# Mutating an antibody Fv against a (2Fe-2S)-binding protein

The target was a (2Fe-2S)-binding protein from unclassified Actinomycetota, possibly a single domain of it.

Target sequence (residues cited without a prefix): MAFVTVGKAEDAPPEGELARFELNGTAIAVANVGGGLHGIADACTHAQCSLSEGDLDGTHVVCACHVGTFDVLTGEVVAAPPRTPASVYAVRIEGDDLQVEM

Starting Fv (heavy chain H: and light chain L:, each numbered sequentially): VH: DVQLQESGPSLVKPSQTLSLTCSVTGDKITSKIISWIRKFPGNRLEYMGYVAYSGDTDYNPSLKSRISITRDTSKNQYYLDLNSVTTEDTATYYCANSMIKYWGQGTLVTVSA VL: DIVLTQSPATLSVTPGNSVSLSCRASQSVERFVHWYQQKSHESPRLLIKFNHTLASGIPSRFSGSGSGTDFTLSINSVETEDFGMYFCQQQTDYHATFGGGTKLEIK

Backbone model:
């Protein structure tokens, strides 16, 4: 696995928000929790809704479609209807680049 | 910060289509679901539906036969069409972002002959 | 539809006293309840999201509690700027519904 540039550092979400990044057909929601950046697969495992269009409640992202909830640190399901964990990704800022380990 | 503003006619005749526009401006967080909510005389709020940035929609079942919510991503504008209105559709109409955190100013639409 | 029943419809209070506003759901909405304040001639303002998280800029005298079907908004030591309408909302399937509101007014 290696860190890959998916966007610019200036496009990182502000604290408490998410932003969507895409590389080679893979969409990743990047969450800013307490100043730390965390990546999670953007497609909710229940209904393929965009997690980056949802909202954060601490470390929990709430899906906009059906309130399915995941922990952005671990990808684990916190609340139904999803039953399958989401993939998570390490995120870093390197100079002017926002990078995701994949 | 995100700003939302509703625009459209303030008076619509019964049986016509009510058409409103929500214009979204502000910071870089632009890929969000836009919802429409209306407030009737007497302070009752009704959620009408949403459109996602992708174009996907979901509507309140009570309005599903009459409502269409669309968007133009090039203009950052979101549209509400409500067909076959009656005087019972008189309300203040708001647009809001997905978690209903930012609301527009609201626009009063009166349906009257 | 999930029906939210707010009580009381009107609550009269002397500033400095504390109040609790009730929101009861017709079926479990877990913690997916939000609270809004609306003053005359203003748009609704988010107070509390997900039952317990204070929205940005909201004073700590506001708090939410409860779960499942029974939810409470508490205002500790009501101030004059707090008078107005209060609404609860659930959004468990984007098919959101709102309560009928509680009017908080000066006694």

Every structure and every effect on binding described here was predicted by computer, and none was measured.

## I to L at H:100 and T to D at L:92

The first mutant combined I to L at position H:100 with T to D at position L:92, and the calculation strongly disfavored it relative to the starting design. H:I100, in CDR-H3, had made no consistent contact with the target, while L:T92, in CDR-L3, had only grazed H66 and V67. The mutant could not be placed reliably on the target. A new charge beside hydrophobic V67 may have been costly, but such sparse contacts did not explain so large a drop. The starting design remained the current lead.

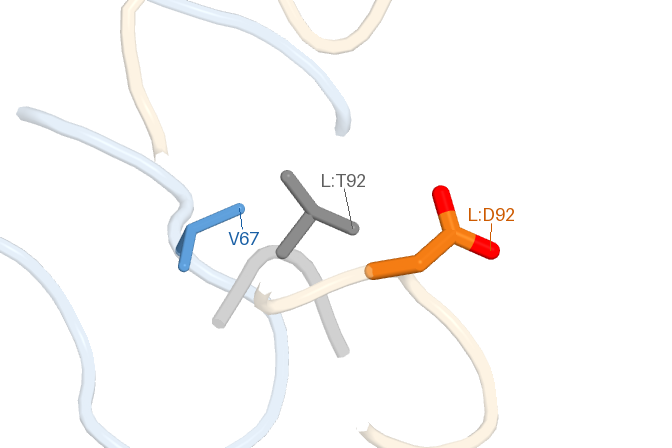
T to D at position L:92 is shown near V67, with the old side chain gray, the new one orange and target residues blue. Dashes in these pictures mark polar contacts in a single prediction; the description keeps to bonds found in a majority of the models.

## K to T at H:32 and K to M at L:49

Changing K to T at position H:32 and K to M at position L:49 was computed to be highly unfavorable. H:K32, in CDR-H1, had hydrogen-bonded to the backbone of S52. L:K49, a framework residue, had formed a salt bridge with D55 and a hydrogen bond to the backbone of L56. Methionine has roughly lysine's reach but lacks its charged tip, and threonine is much shorter. No dependable pose emerged, so the loss could not be assigned to either lysine, and both were retained.

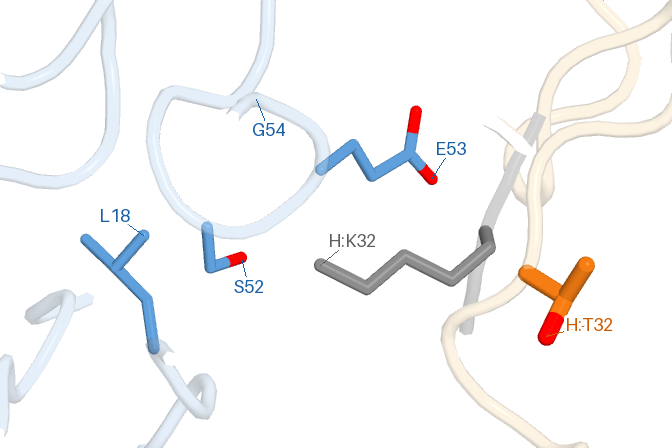
K to T at position H:32 is overlaid on the earlier pose, with L18, S52, E53 and G54.

## K to R at H:32, V to L at L:33, T to D at L:92 and Y to D at L:94

The calculation disfavored a mutant carrying K to R at position H:32, V to L at position L:33, T to D at position L:92 and Y to D at position L:94. In the current lead, H:K32 had bonded to S52, L:Y94 had rested against C65, L:T92 had been peripheral and L:V33 had made no lasting contact. The mutant's binding mode was uncertain. Adding aspartates to CDR-L3 may have been a poor match for an already acidic target, but the mutations could not be judged separately and none was kept.

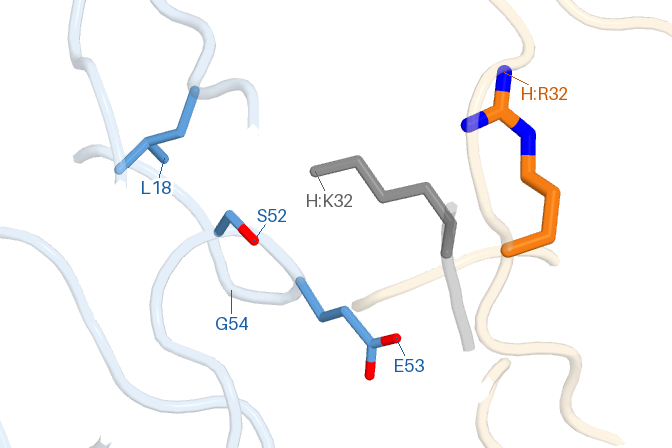
K to R at position H:32 is superimposed on the earlier pose beside L18, S52, E53 and G54.

## Y to E at H:53 and F to E at L:32

Y to E at position H:53, paired with F to E at position L:32, was heavily disfavored by the calculation. H:Y53, in CDR-H2, had brushed the target's E53, and L:F32, in CDR-L1, had lain against V62 and V67. The mutant had no trustworthy pose, but chemistry suggested problems at both sites. One glutamate would face a like charge, and the other would meet valines that cannot replace the water a carboxylate loses on burial. The current lead stood.

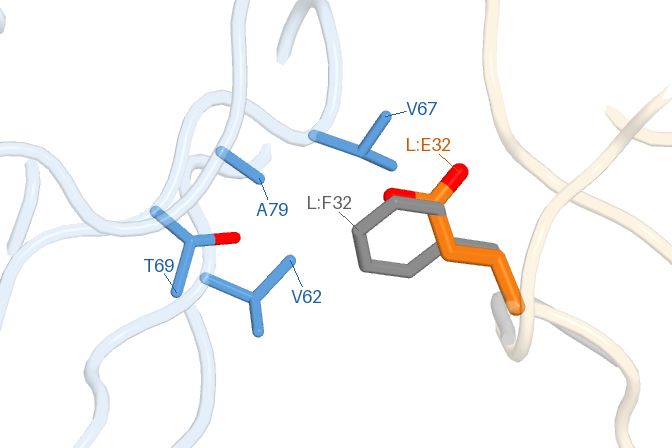
F to E at position L:32 is placed on the earlier pose among V62, V67, T69 and A79.

## K to S at L:49 and D to E at L:93

With K to S at position L:49 and D to E at position L:93, the computed result was very unfavorable, and the mutant was dropped. L:D93 had only skimmed C65 and H66, and glutamate preserved its charge. Serine, however, was uncharged and probably too short to reproduce the bonds from L:K49 to D55 and L56. The prediction settled on no clear pose, but as with methionine, removing this lysine was a plausible cause.

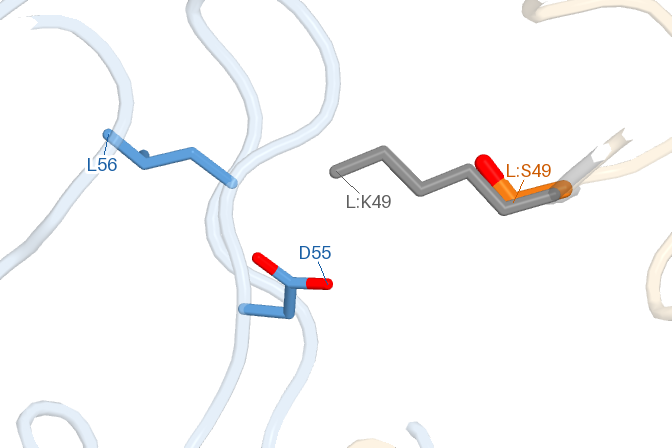
K to S at position L:49 is overlaid on the earlier pose next to D55 and L56.

## Y to H at H:53 and D to H at L:93

The mutant with Y to H at position H:53 and D to H at position L:93 was computed to be about neutral. H:H53 made a backbone hydrogen bond with the target's E53, which the tyrosine had scarcely reached. L:H93 stayed as loosely associated with C65 and H66 as the aspartate had been. These peripheral sites appeared to tolerate histidine, but the extra bond brought no net gain and the current lead was unchanged.

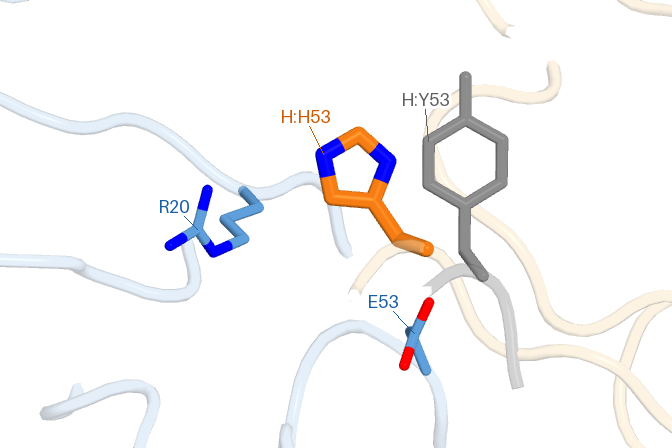
Y to H at position H:53 appears with the target's R20 and E53.

## S to F at H:31, I to S at H:33, A to E at H:52 and A to R at L:96

This mutant brought together S to F at position H:31, I to S at position H:33, A to E at position H:52 and A to R at position L:96. The calculation strongly favored it, and it became the current lead.

In CDR-H1, H:S31 had only grazed E53, whereas H:F31 packed against R20, whose flat guanidinium group and long carbon chain suit an aromatic ring. H:I33 had pressed a hydrophobic side chain against charged E53, and the smaller H:S33 made a backbone hydrogen bond with it instead. In CDR-L3, L:A96 had made no regular contact, but L:R96 was long enough to hydrogen-bond to the backbone of A64. H:52 stayed marginal, its light contact moving from E53 to C49 and C65.

Unmutated residues changed partners too. H:K32 gained a salt bridge with E53, H:Y53 packed against S50 and H:K101 against D55, while H:K28 lost its salt bridge with D11. The gain may have come from a better seating of the whole Fv, and no single mutation could be credited.

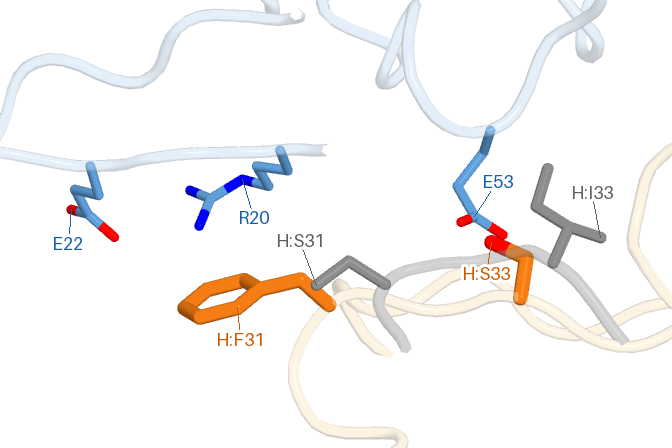
S to F at position H:31 and I to S at position H:33 are shown with R20, E22 and E53, the old binder overlaid on the new pose.

## F to H at L:32 and D to E at L:93

F to H at position L:32, together with D to E at position L:93, was computed to be unfavorable and was not kept. Histidine still packed against V67 but lost the phenylalanine's contact with V62. L:E93 remained at the fringe, brushing H66, V67 and P81. The likelier cause was the smaller, more polar ring, which covered less of the valine patch.

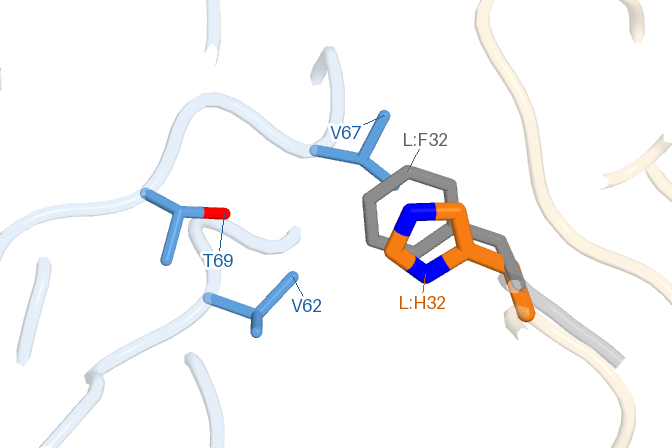
F to H at position L:32 is drawn with V62, V67 and T69.

## E to W at H:52, K to S at L:49, D to E at L:93 and Y to V at L:94

The calculation strongly disfavored the combination of E to W at position H:52, K to S at position L:49, D to E at position L:93 and Y to V at position L:94. Some contacts grew: H:W52 packed against C49 and C65, and L:V94 packed against C65 and hydrogen-bonded to it backbone to backbone. L:E93 stayed peripheral. But L:S49 lost the lysine's hold on D55 and L56, and H:K101 no longer packed against D55. Extra contact around the cysteines apparently could not compensate, and the current lead was retained.

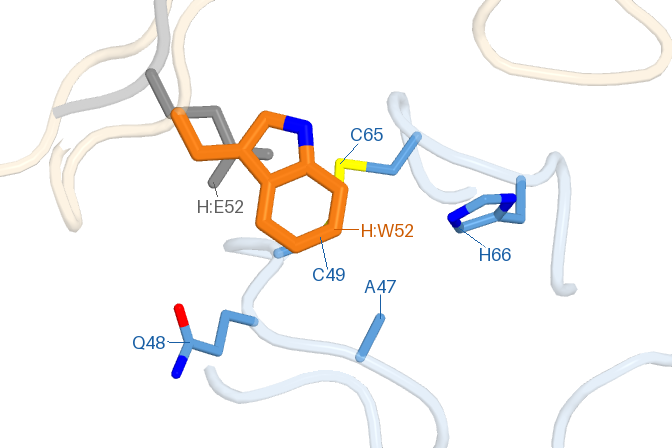
E to W at position H:52 is shown with A47, Q48, C49, C65 and H66.

## S to T at H:33, F to Q at L:50, T to N at L:92 and D to P at L:93

A mutant bearing S to T at position H:33, F to Q at position L:50, T to N at position L:92 and D to P at position L:93 was computed to be very unfavorable. L:F50, in CDR-L2, had spread across D55, D57 and V62, whereas glutamine packed only against D55 and hydrogen-bonded to it. H:T33 added a hydrogen bond to E53, L:P93 engaged H66 and V67, L:Q91 bonded to the backbone of C63, and L:N92 remained marginal. Meanwhile, H:K32 traded its salt bridge with E53 for a backbone hydrogen bond, and H:K101 lost its packing on D55. The new bonds may have been worth less than the broad aromatic contact, and the mutant was set aside.

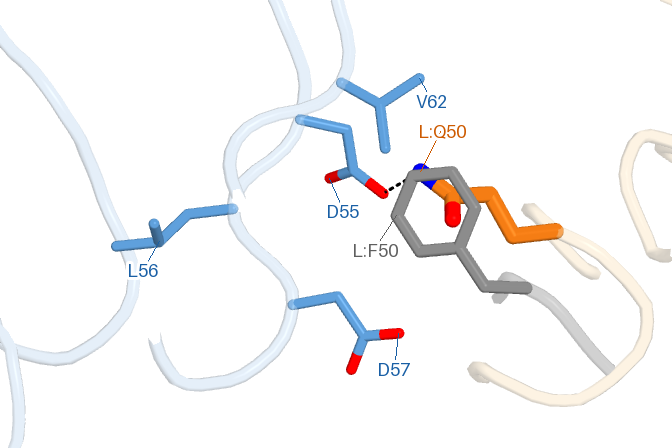
F to Q at position L:50 is shown beside D55, L56, D57 and V62.

## K to R at H:32 and M to Y at H:99

Mutating K to R at position H:32 and M to Y at position H:99 was sharply disfavored by the calculation. Arginine reproduced the lysine's packing and salt bridge at E53, which pointed toward the CDR-H3 mutation. H:M99 had fitted against G54, D55 and A64. Tyrosine kept G54 and A64 and hydrogen-bonded to the A64 backbone, but lost D55, as did H:K101. A flexible methionine probably followed this surface better than a rigid ring, and the current lead was kept.

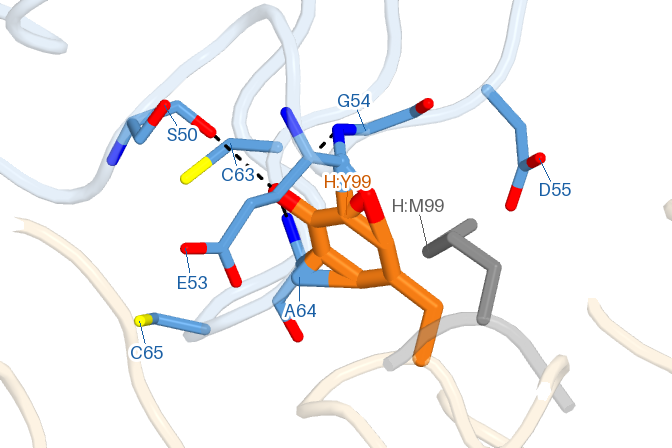
M to Y at position H:99 is drawn among target residues including G54, D55 and A64.

## S to H at H:98, F to M at L:32, K to R at L:49 and Y to I at L:94

The set of S to H at position H:98, F to M at position L:32, K to R at position L:49 and Y to I at position L:94 was computed to be highly unfavorable and was discarded. H:H98 replaced the serine's hydrogen bond to the E53 backbone with packing on E53 and A64. L:M32 still covered V62 and V67, L:I94 packed against C65 and H66, and H:S33 gained a bond to E53. L:R49 preserved the salt bridge with D55 but missed the L56 backbone, so charge alone may not have sufficed. L:T53 also lost its hydrogen bond to D57, and H:K32 its hold on E53. No one change clearly accounted for the drop.

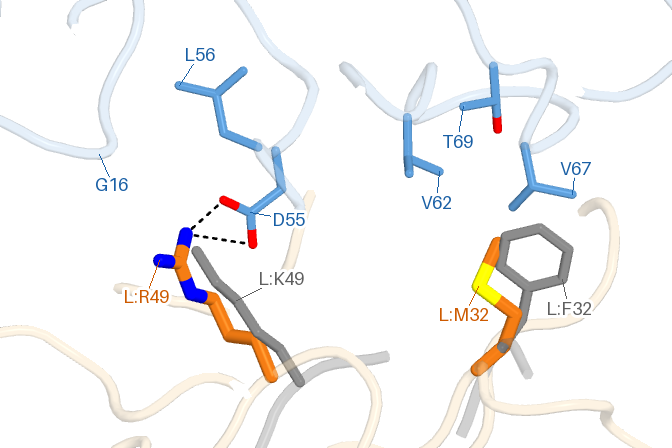
K to R at position L:49 and F to M at position L:32 appear with target residues including D55, L56, V62 and V67.

## F to I at L:32 and F to Y at L:50

The calculation heavily disfavored F to I at position L:32 combined with F to Y at position L:50. Isoleucine reached V67 but no longer V62. Tyrosine kept D55 and V62 and hydrogen-bonded to D55, but gave up packing on D57. L:Y94 gained packing and a hydrogen bond at H66. Although both mutations looked conservative, each reduced coverage of this part of the target, which may explain the result. Both phenylalanines stayed in the current lead.

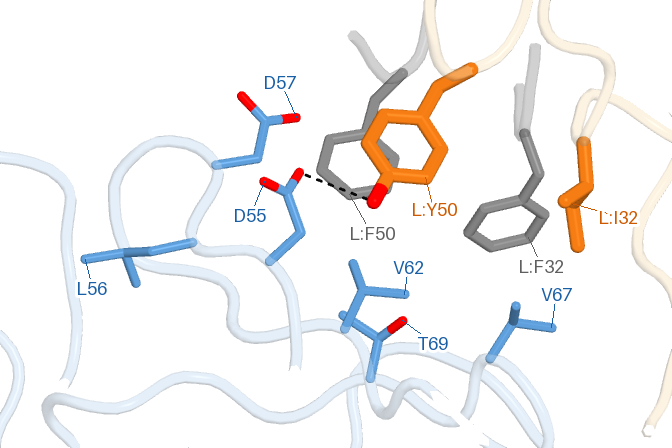
F to Y at position L:50 and F to I at position L:32 are shown with target residues including D55, D57, V62 and V67.

## S to L at H:98 and H to K at L:52

S to L at position H:98, made alongside H to K at position L:52, was favored by the calculation, and this mutant became the current lead. Leucine gave up the serine's hydrogen bond to the E53 backbone and packed against A64, a small nonpolar partner suited to an aliphatic side chain. H:S33 gained a hydrogen bond to E53. H:K32 lost its packing and salt bridge there, and H:Y53 left S50, so those contacts seemed dispensable. Neither residue at L:52 made steady contact, although lysine could have helped through long-range attraction to the acidic target. The two effects were not separated.

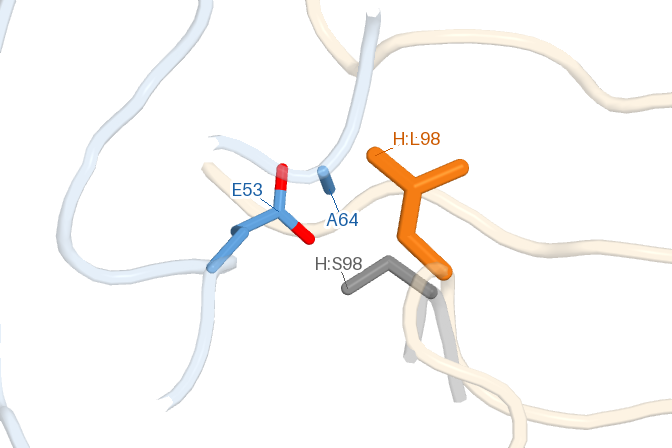
S to L at position H:98 is shown with E53 and A64.

## F to G at L:32 and Y to F at L:94

Replacing F with G at position L:32 and Y with F at position L:94 was computed to be unfavorable, and neither mutation was kept. L:94 had no stable contact before or after, while glycine abandoned the packing on V62 and V67. L:R31 now packed against V62, and H:Y50 and H:E52 against C65, but L:T53 lost its hydrogen bond to D57 and L:Q91 its bond to the A64 backbone. Removing the ring probably let the interface shift into a poorer fit.

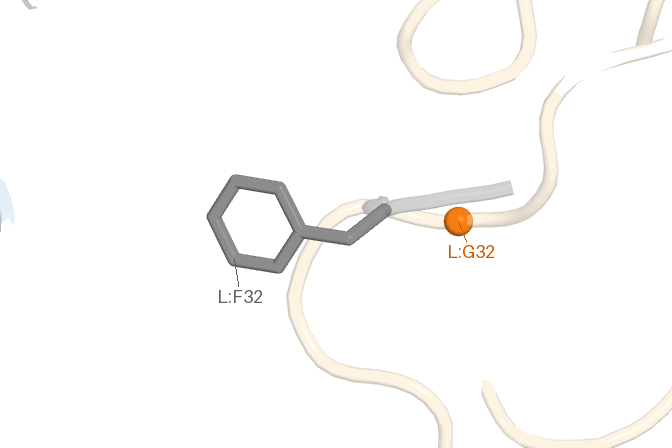
F to G at position L:32 is shown with the old binder overlaid on the new pose and no target residue near enough to draw.

## The resulting design

The best design overall carried H:F31, H:S33, H:E52, H:L98, L:K52 and L:R96. The calculation strongly favored it over the start, and its interface was predicted with confidence.

Final Fv: VH: DVQLQESGPSLVKPSQTLSLTCSVTGDKITFKSISWIRKFPGNRLEYMGYVEYSGDTDYNPSLKSRISITRDTSKNQYYLDLNSVTTEDTATYYCANLMIKYWGQGTLVTVSA VL: DIVLTQSPATLSVTPGNSVSLSCRASQSVERFVHWYQQKSHESPRLLIKFNKTLASGIPSRFSGSGSGTDFTLSINSVETEDFGMYFCQQQTDYHRTFGGGTKLEIK

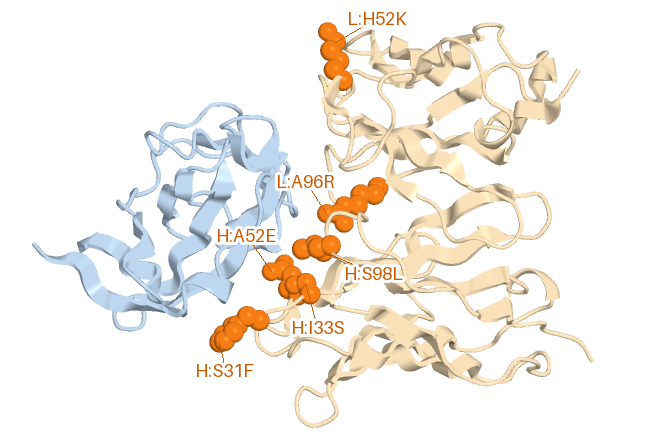
The whole final complex is shown with the target pale blue, the binder pale orange and side chains that differ from the start as orange spheres.

## What the predictions favored for this target

The predictions favored a binder that met the acidic D55 and D57 with positive charges and hydrogen-bond donors. L:K49 paired with D55 and reached the L56 backbone, and H:K101 also formed a salt bridge with D55. L:R31 and L:T53 held D57, while H:Y102 hydrogen-bonded to E17.

Next to these bonds, they favored broad nonpolar cover: phenylalanine at L:32 over V62 and V67, phenylalanine at L:50 across D55, D57 and V62, and flexible methionine at H:99 against G54, D55 and A64. The best design also offered an aromatic ring at H:31 to R20, a small polar residue at H:33 to E53 and leucine at H:98 to A64, with L:Q91 and L:R96 bonding to the A64 backbone.

The predictions argued against replacing L:K49, L:F32, L:F50 or H:M99, even conservatively, and against trading their packing for extra hydrogen bonds or for contacts around C65 and H66. Because every mutant carried several mutations, these preferences were inferences, best supported at L:32 and L:49, where varied replacements repeatedly appeared in disfavored designs.